# Designing a minibinder against the bacterial UPF0102 protein A3H29_08280

The site on UPF0102 protein A3H29_08280 poses a problem of mixed chemistry: a helix presents nonpolar side chains among acidic and basic ones, with loops alongside. A binder has to cover the greasy surface while accommodating the charges around it. All structures and outcomes here come from computational prediction, and none has been measured experimentally.

Target sequence: MSTDGRQILGKMGEDLACCELQRRGYAVLARRYRSRHGEIDIVARDGTAVVFVEVKARHGGRYGSGGAAVTAWKQRRLVRMASEFVARHRLHDTPCRFDVVAIDFEGGRPTIEVYTNAFTA

Starting minibinder, 88 residues: MSEADREELGKYRKFLEILALLPPELVPVIREPVKEFVEAALKSSEEVRREVLEIVEEVTEKYGNRGMSREARELLEKIGRILRESLR

Co-folded model of the target and the binder:
Amino acid sequence: MSTDGRQILGKMGEDLACCELQRRGYAVLARRYRSRHGEIDIVARDGTAVVFVEVKARHGGRYGSGGAAVTAWKQRRLVRMASEFVARHRLHDTPCRFDVVAIDFEGGRPTIEVYTNAFTA
Amino acid sequence: MSEADREELGKYRKFLEILALLPPELVPVIREPVKEFVEAALKSSEEVRREVLEIVEEVTEKYGNRGMSREARELLEKIGRILRESLR
């Protein structure tokens, strides 16, 4: 199926991102959390905060100027999904934020960066 | 070979190139995507499986003297053996 390669690459990126987040002390709560508005790559906890994480993987270009950038359209979609998550799990008084994990595969070795509070609701 | 097949082969090449240079401690982290890669390749047509094997061999040779870890090499060689057996 033509989507197998995309799914395989995506899952690799998410596994690497989860590993890095755990190394930094996050607790991963969910992967590929489904909502009627789409899918959140990773939901995690960092201390008292619930963190909604977007994983971005790049191949080529050492520094894309949009490394952590998430389009306005995607940001709005993620905010809606996070709001639904908060309501469903009764997290109204819990700090929440949006992080981006950027993985750059240029130069052979992956470079994994975590951008905390990459955008706000 | 279809246009869809060519696009898929491009993604498989990208996956294998990343694997080839992954630090050794990260190779076990991606074992599930590797299993899925092998399963997808084995379900493909004989023509596609031959192309994937060719890519595995090319990537192994290209990066073999450029920092490939023992873990990555062993995994690529195992993938190659599996594909080669499927083509007999």

The binder meets the site with its first two helices and the loop between them. Each candidate is made from, and compared with, the best design so far, called the parent sequence.

1. Ile30Leu is disfavored by the calculation. Either side chain, projecting from the binder's second helix, lies against target Met12 and Leu16. The contacts do not explain the difference between these isomers, and the parent sequence keeps isoleucine.

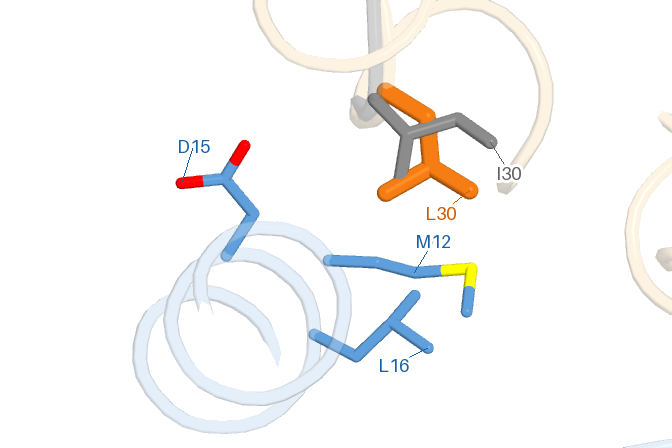
Ile30Leu, with the old side chain in gray, the new one in orange, and target Met12, Asp15 and Leu16 in blue. Throughout, dashed lines are the polar contacts of just the one model drawn; the text counts only contacts that most of the models share.

2. With Ile18Pro, the modelled interface deteriorates severely. Isoleucine in the first helix covers target Met12 and Phe105, whereas the mutant cannot be placed reliably. Proline lacks a backbone amide hydrogen, so it probably disturbs the helix as well as removing nonpolar surface. Ile18 stays.

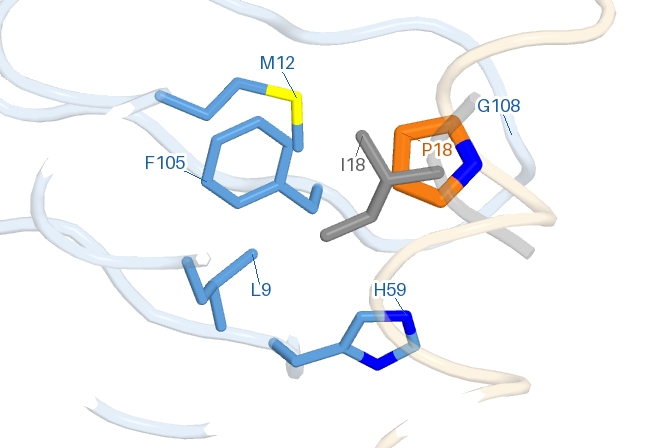
Ile18Pro with target Leu9, Met12, His59, Phe105 and Gly108.

3. Leu26Gln improves the modelled interface and enters the parent sequence. Glutamine, early in the second helix, keeps leucine's contact with target Leu16, which binder Leu22 now reaches too. The benefit may come from a resettling of the neighboring loop, since no new hydrogen bond to the target appears.

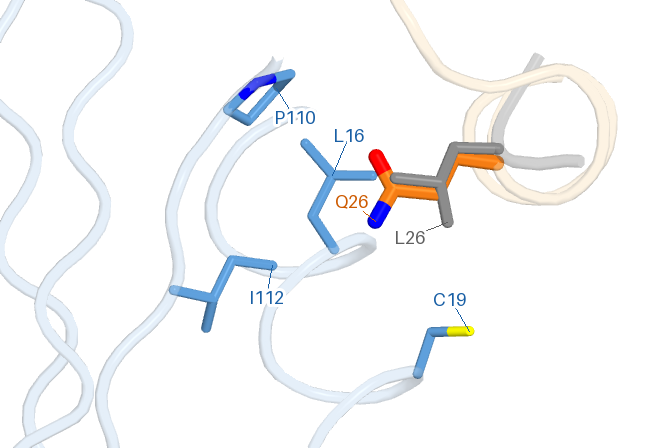
Leu26Gln with target Leu16, Cys19, Pro110 and Ile112.

4. The calculation strongly disfavors Lys14Gly. This first-helix lysine rests against target Leu9 and His59, and without it no dependable arrangement emerges. Glycine removes the whole side chain and tends to loosen helices, and either effect could be responsible. Lysine is retained.

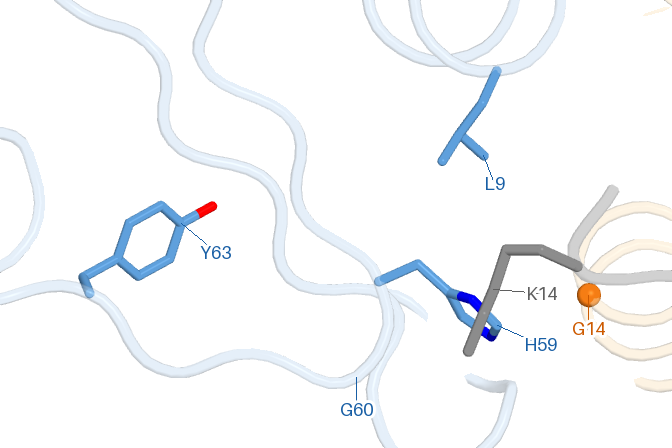
Lys14Gly with target Leu9, His59, Gly60 and Tyr63.

5. Pro33Thr is favored and carried forward. Proline in the second helix touches target Lys11, Met12 and Asp15. Threonine keeps the first two, adds target Ile8 and forms a hydrogen bond to Asp15. Pairing a hydroxyl with that carboxylate plausibly helps, as might a more regular helix. Elsewhere, binder Glu8 takes over from Ala40 against target Asp4, and binder Leu22 leaves target Leu16.

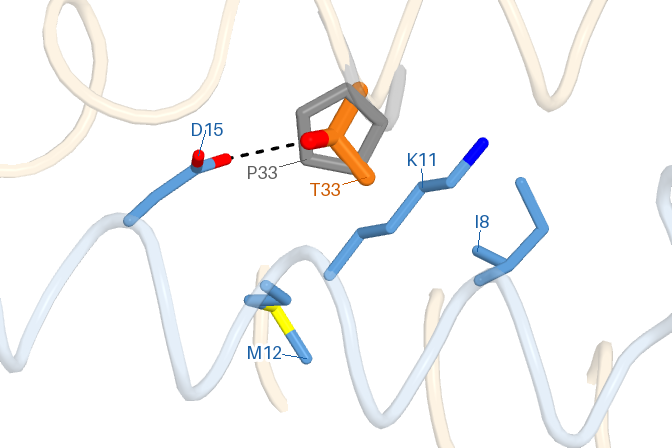
Pro33Thr with target Ile8, Lys11, Met12 and Asp15.

6. Val29Ala leaves the modelled interface essentially unchanged, so valine stays. The shorter second-helix side chain still meets target Cys19 but misses Asp15. Binder Leu22 regains target Leu16, while binder Lys11 and Thr33 lose some packing. Valine's extra bulk seems dispensable.

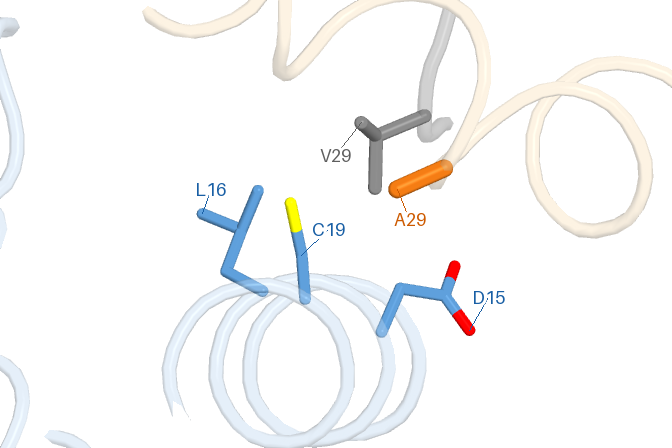
Val29Ala with target Asp15, Leu16 and Cys19.

7. Ala40Thr makes no appreciable difference and is not adopted. Alanine, farther along the second helix, only grazes target Thr3, and threonine only grazes Asp4, so the added hydroxyl apparently finds little to do. Binder Thr33 loses touch with target Ile8.

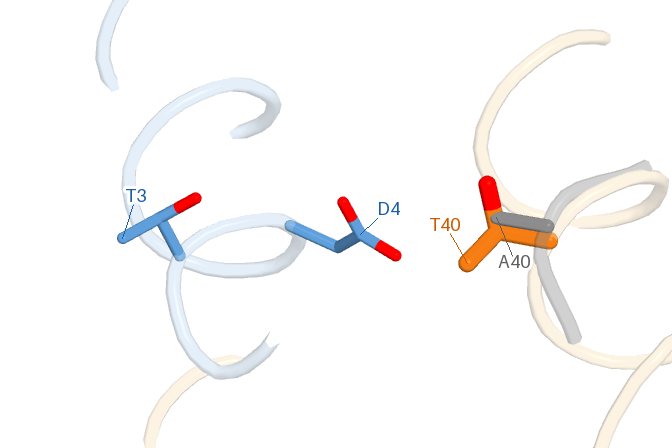
Ala40Thr with target Thr3 and Asp4.

8. The calculation is indifferent to Leu21Met, and leucine remains. Both residues sit at the end of the first helix against target Gly108. A glycine offers only backbone, which may discriminate poorly between nonpolar side chains of similar size.

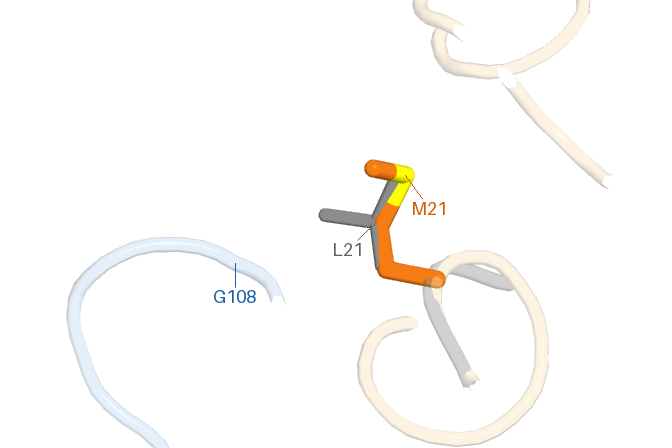
Leu21Met with target Gly108.

9. The modelled interface deteriorates with Thr33Ile. Isoleucine preserves the packing against target Ile8, Lys11 and Met12 but cannot hydrogen-bond to Asp15, and binder Glu36 loses its packing against target Lys11. Both residues are beta-branched, so the comparison suggests that the hydroxyl itself matters. Threonine is kept.

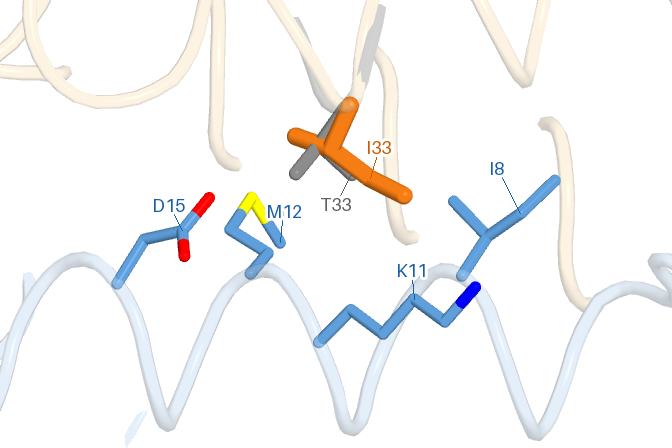
Thr33Ile with target Ile8, Lys11, Met12 and Asp15.

10. Lys43His is neutral in the calculation and is set aside. Neither residue at this second-helix position makes a persistent contact with the target, which is probably why the exchange goes unnoticed.

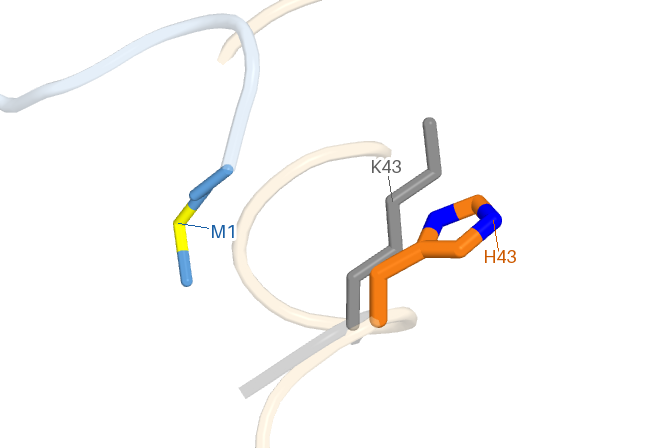
Lys43His with target Met1.

11. Phe15Ser is disfavored. The ring extends from the first helix across target Ile8, Leu9 and Met12, whereas serine merely brushes Ile8 and Met12. Binder Lys11 and Tyr12 also lose contacts, although Ile18 and Ile30 gain others. A small polar residue presumably leaves this hydrophobic patch poorly covered, and phenylalanine stays.

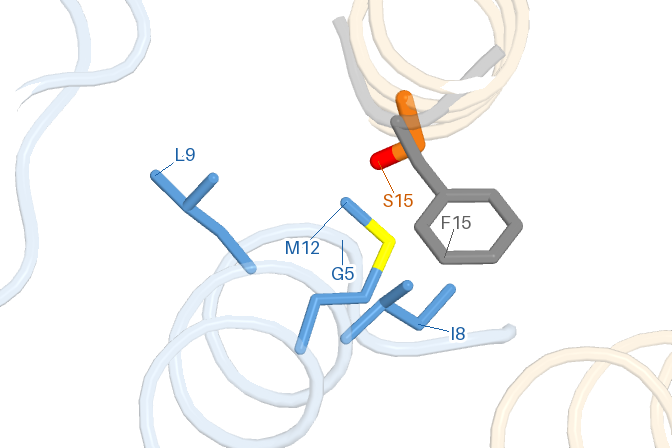
Phe15Ser with target Gly5, Ile8, Leu9 and Met12.

12. With Ala40Phe, the modelled interface holds about level. Where alanine scarcely reaches target Thr3, the ring lies along Thr3, Asp4 and Gly5. However, binder Glu8, Lys11 and Thr33 lose packing against target Asp4, Gly5 and Met12, respectively. Gains and losses may cancel, and the parent sequence is unchanged.

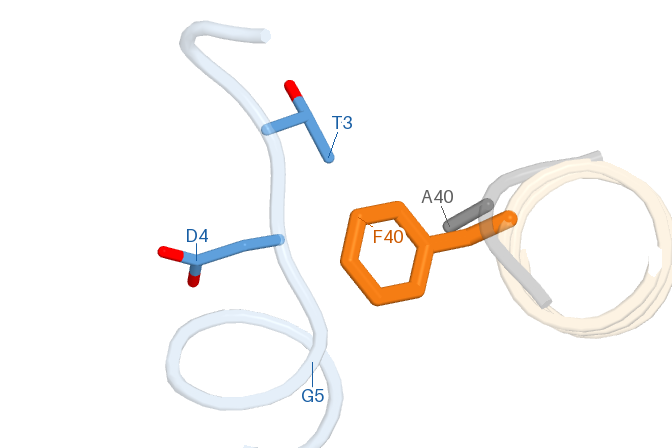
Ala40Phe with target Thr3, Asp4 and Gly5.

13. The calculation disfavors Leu22Met. Leucine in the binder's connecting loop leans on target Pro110. Methionine contacts target Leu16 instead, and binder Lys11 separates from target Leu9. The flexible, unbranched chain seems to fit less well beside the proline ring, and leucine is retained.

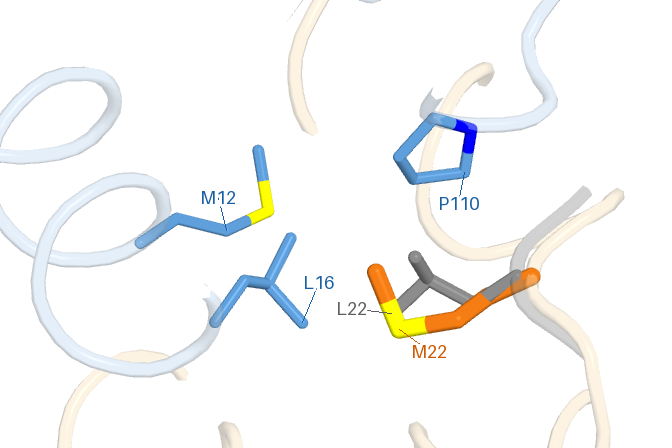
Leu22Met with target Met12, Leu16 and Pro110.

14. Pro23Trp/Ile30Lys makes the modelled interface deteriorate sharply and is discarded. In the parent sequence, the loop proline touches target Arg109 and the isoleucine covers target Met12 and Leu16, but this candidate has no convincing placement. A buried charge or an oversized loop residue could be responsible, and the pair does not tell us which.

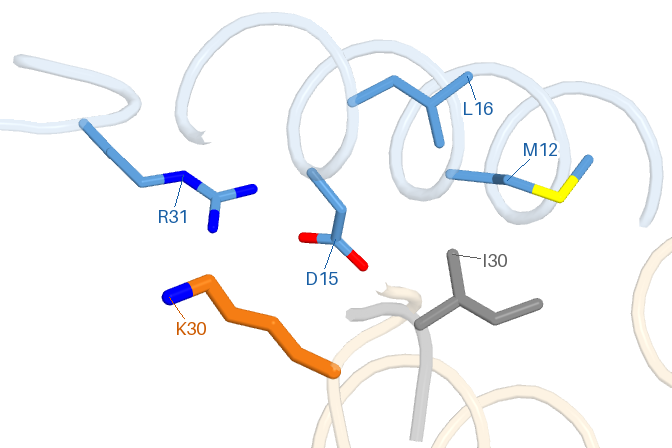
The Ile30Lys mutation with target Met12, Asp15, Leu16 and Arg31.

15. Thr33Tyr/Phe37Gly is heavily disfavored, and neither mutation is kept. Both original second-helix residues contact target Ile8, and the threonine also bonds to target Asp15. The mutant complex is too uncertain to interpret. Tyrosine may crowd the interface, while glycine may cost packing and helix stability, but their effects cannot be separated.

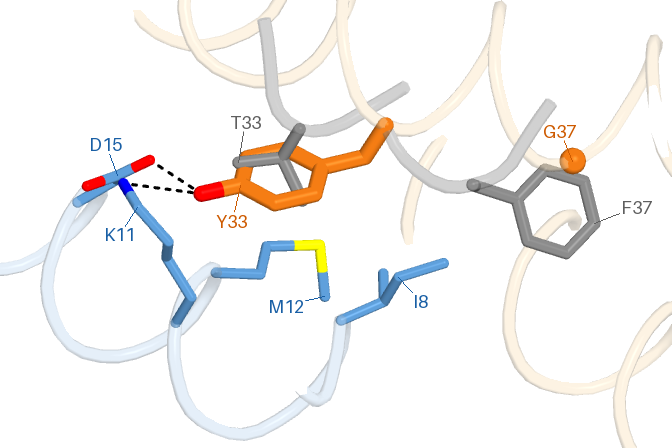
Thr33Tyr/Phe37Gly with target Ile8, Lys11, Met12 and Asp15.

16. Leu22Val brings a large deterioration in the modelled interface, so leucine stays. Valine gives up target Pro110 and only skims Leu16. Along the binder's second helix, Ile30 trades target Leu16 for Asp15, Gln26 gains target Cys19, and Thr33 and Phe37 both lose target Ile8. Shortening this loop side chain appears to alter how that whole helix sits.

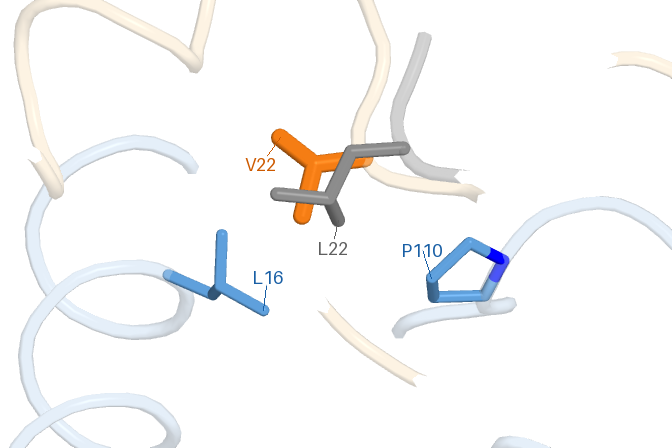
Leu22Val with target Leu16 and Pro110.

17. Pro23Asp/Ile30Leu is favored by the calculation and becomes the parent sequence. Aspartate turns proline's simple contact with target Arg109 into a salt bridge, while leucine keeps target Met12 and Leu16. Binder Leu21 gains a backbone hydrogen bond to that arginine, and binder Leu22 and Ala40 regain target Leu16 and Asp4, respectively, though binder Lys11 and Thr33 shed some packing. Charge pairing is an attractive explanation, since Ile30Leu alone is disfavored in the starting design. But that background differs and Pro23Asp is not tested alone, so the credit belongs to the pair.

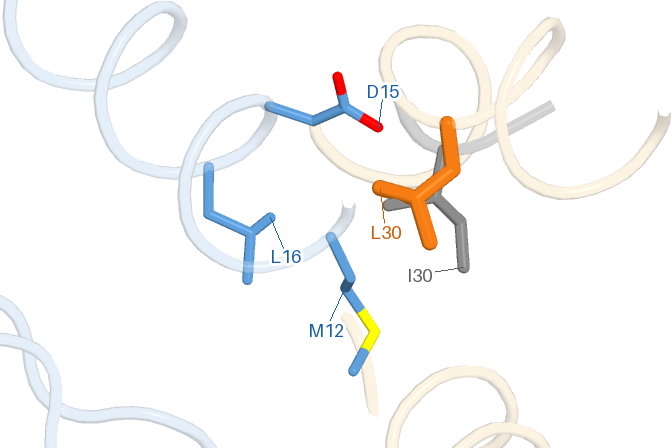
The Ile30Leu mutation with target Met12, Asp15 and Leu16.

18. Lys11Leu is neither favored nor disfavored. The binder's first-helix lysine contacts target Gly5 and Leu9 and sits near the likewise positive Arg6, while leucine nestles against all three. Removing the apparent repulsion brings no net benefit, perhaps because solvent already screens it. Lysine remains.

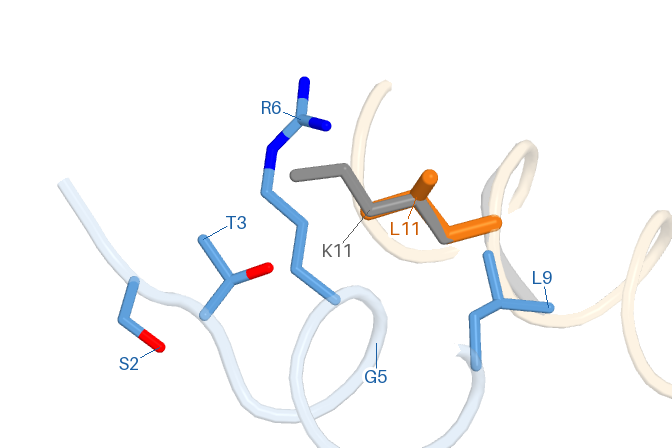
Lys11Leu with target Ser2, Thr3, Gly5, Arg6 and Leu9.

19. With Phe15Met, the modelled interface deteriorates greatly, and phenylalanine is kept. Methionine still reaches target Ile8 and Met12, but binder Glu8 loses its hydrogen bond to the backbone of target Gly5, and binder Lys11 and Tyr12 part from target Leu9 and Gly5, respectively. As with serine, removing the ring seems to unsettle the preceding helical turns. The contacts do not explain why the penalty is so large.

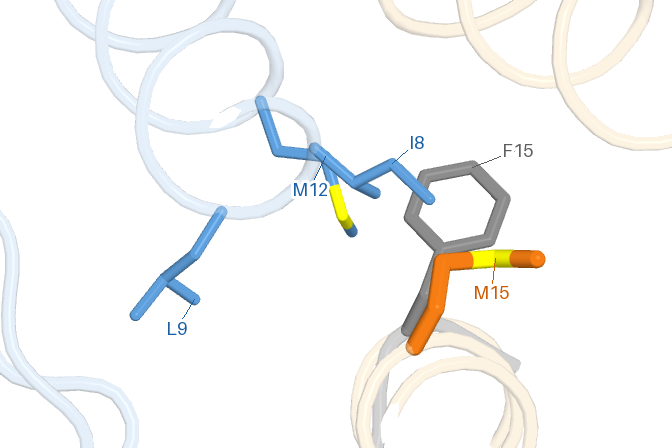
Phe15Met with target Ile8, Leu9 and Met12.

The best design overall is candidate 17, which carries Pro23Asp/Leu26Gln/Ile30Leu/Pro33Thr. The calculation favors it by a wide margin over the starting design and predicts its interface with confidence.

Final sequence: MSEADREELGKYRKFLEILALLDPEQVPVLRETVKEFVEAALKSSEEVRREVLEIVEEVTEKYGNRGMSREARELLEKIGRILRESLR

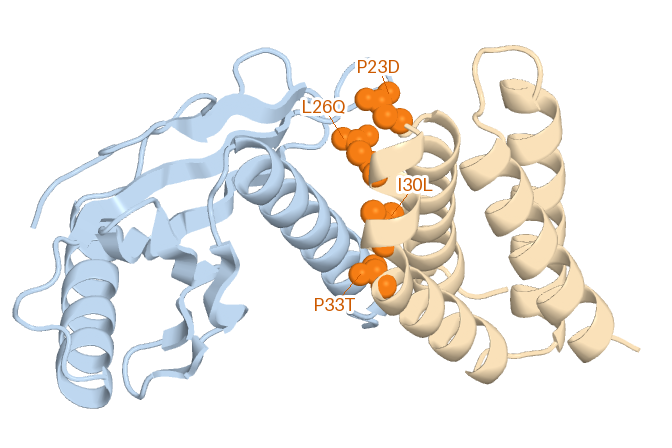
The final complex, with the target in pale blue, the binder in pale orange and the side chains that differ from the start as orange spheres.

Against this target, the predictions favor a closely fitted nonpolar center. On the binder, that means an aromatic ring at position 15 over target Ile8 and Met12, isoleucine at 18 against target Met12 and Phe105, and leucine at 22 between target Leu16 and Pro110. An aliphatic residue at 30 and phenylalanine at 37 complete the surface, though their individual importance is less certain.

Around that center, the predictions favor binder Lys14 along target Leu9 and His59, glutamine at 26 beside target Leu16, and a threonine hydroxyl at 33 for target Asp15. Aspartate at 23, facing target Arg109, is favored together with leucine at 30. Binder positions 11, 21, 29, 40 and 43 tolerate the mutations tried without benefiting. The changes to avoid are proline or glycine at the first-helix contacts tested, loss of the ring at 15 or the hydroxyl at 33, a shorter or unbranched side chain at 22, and the combinations Pro23Trp/Ile30Lys and Thr33Tyr/Phe37Gly.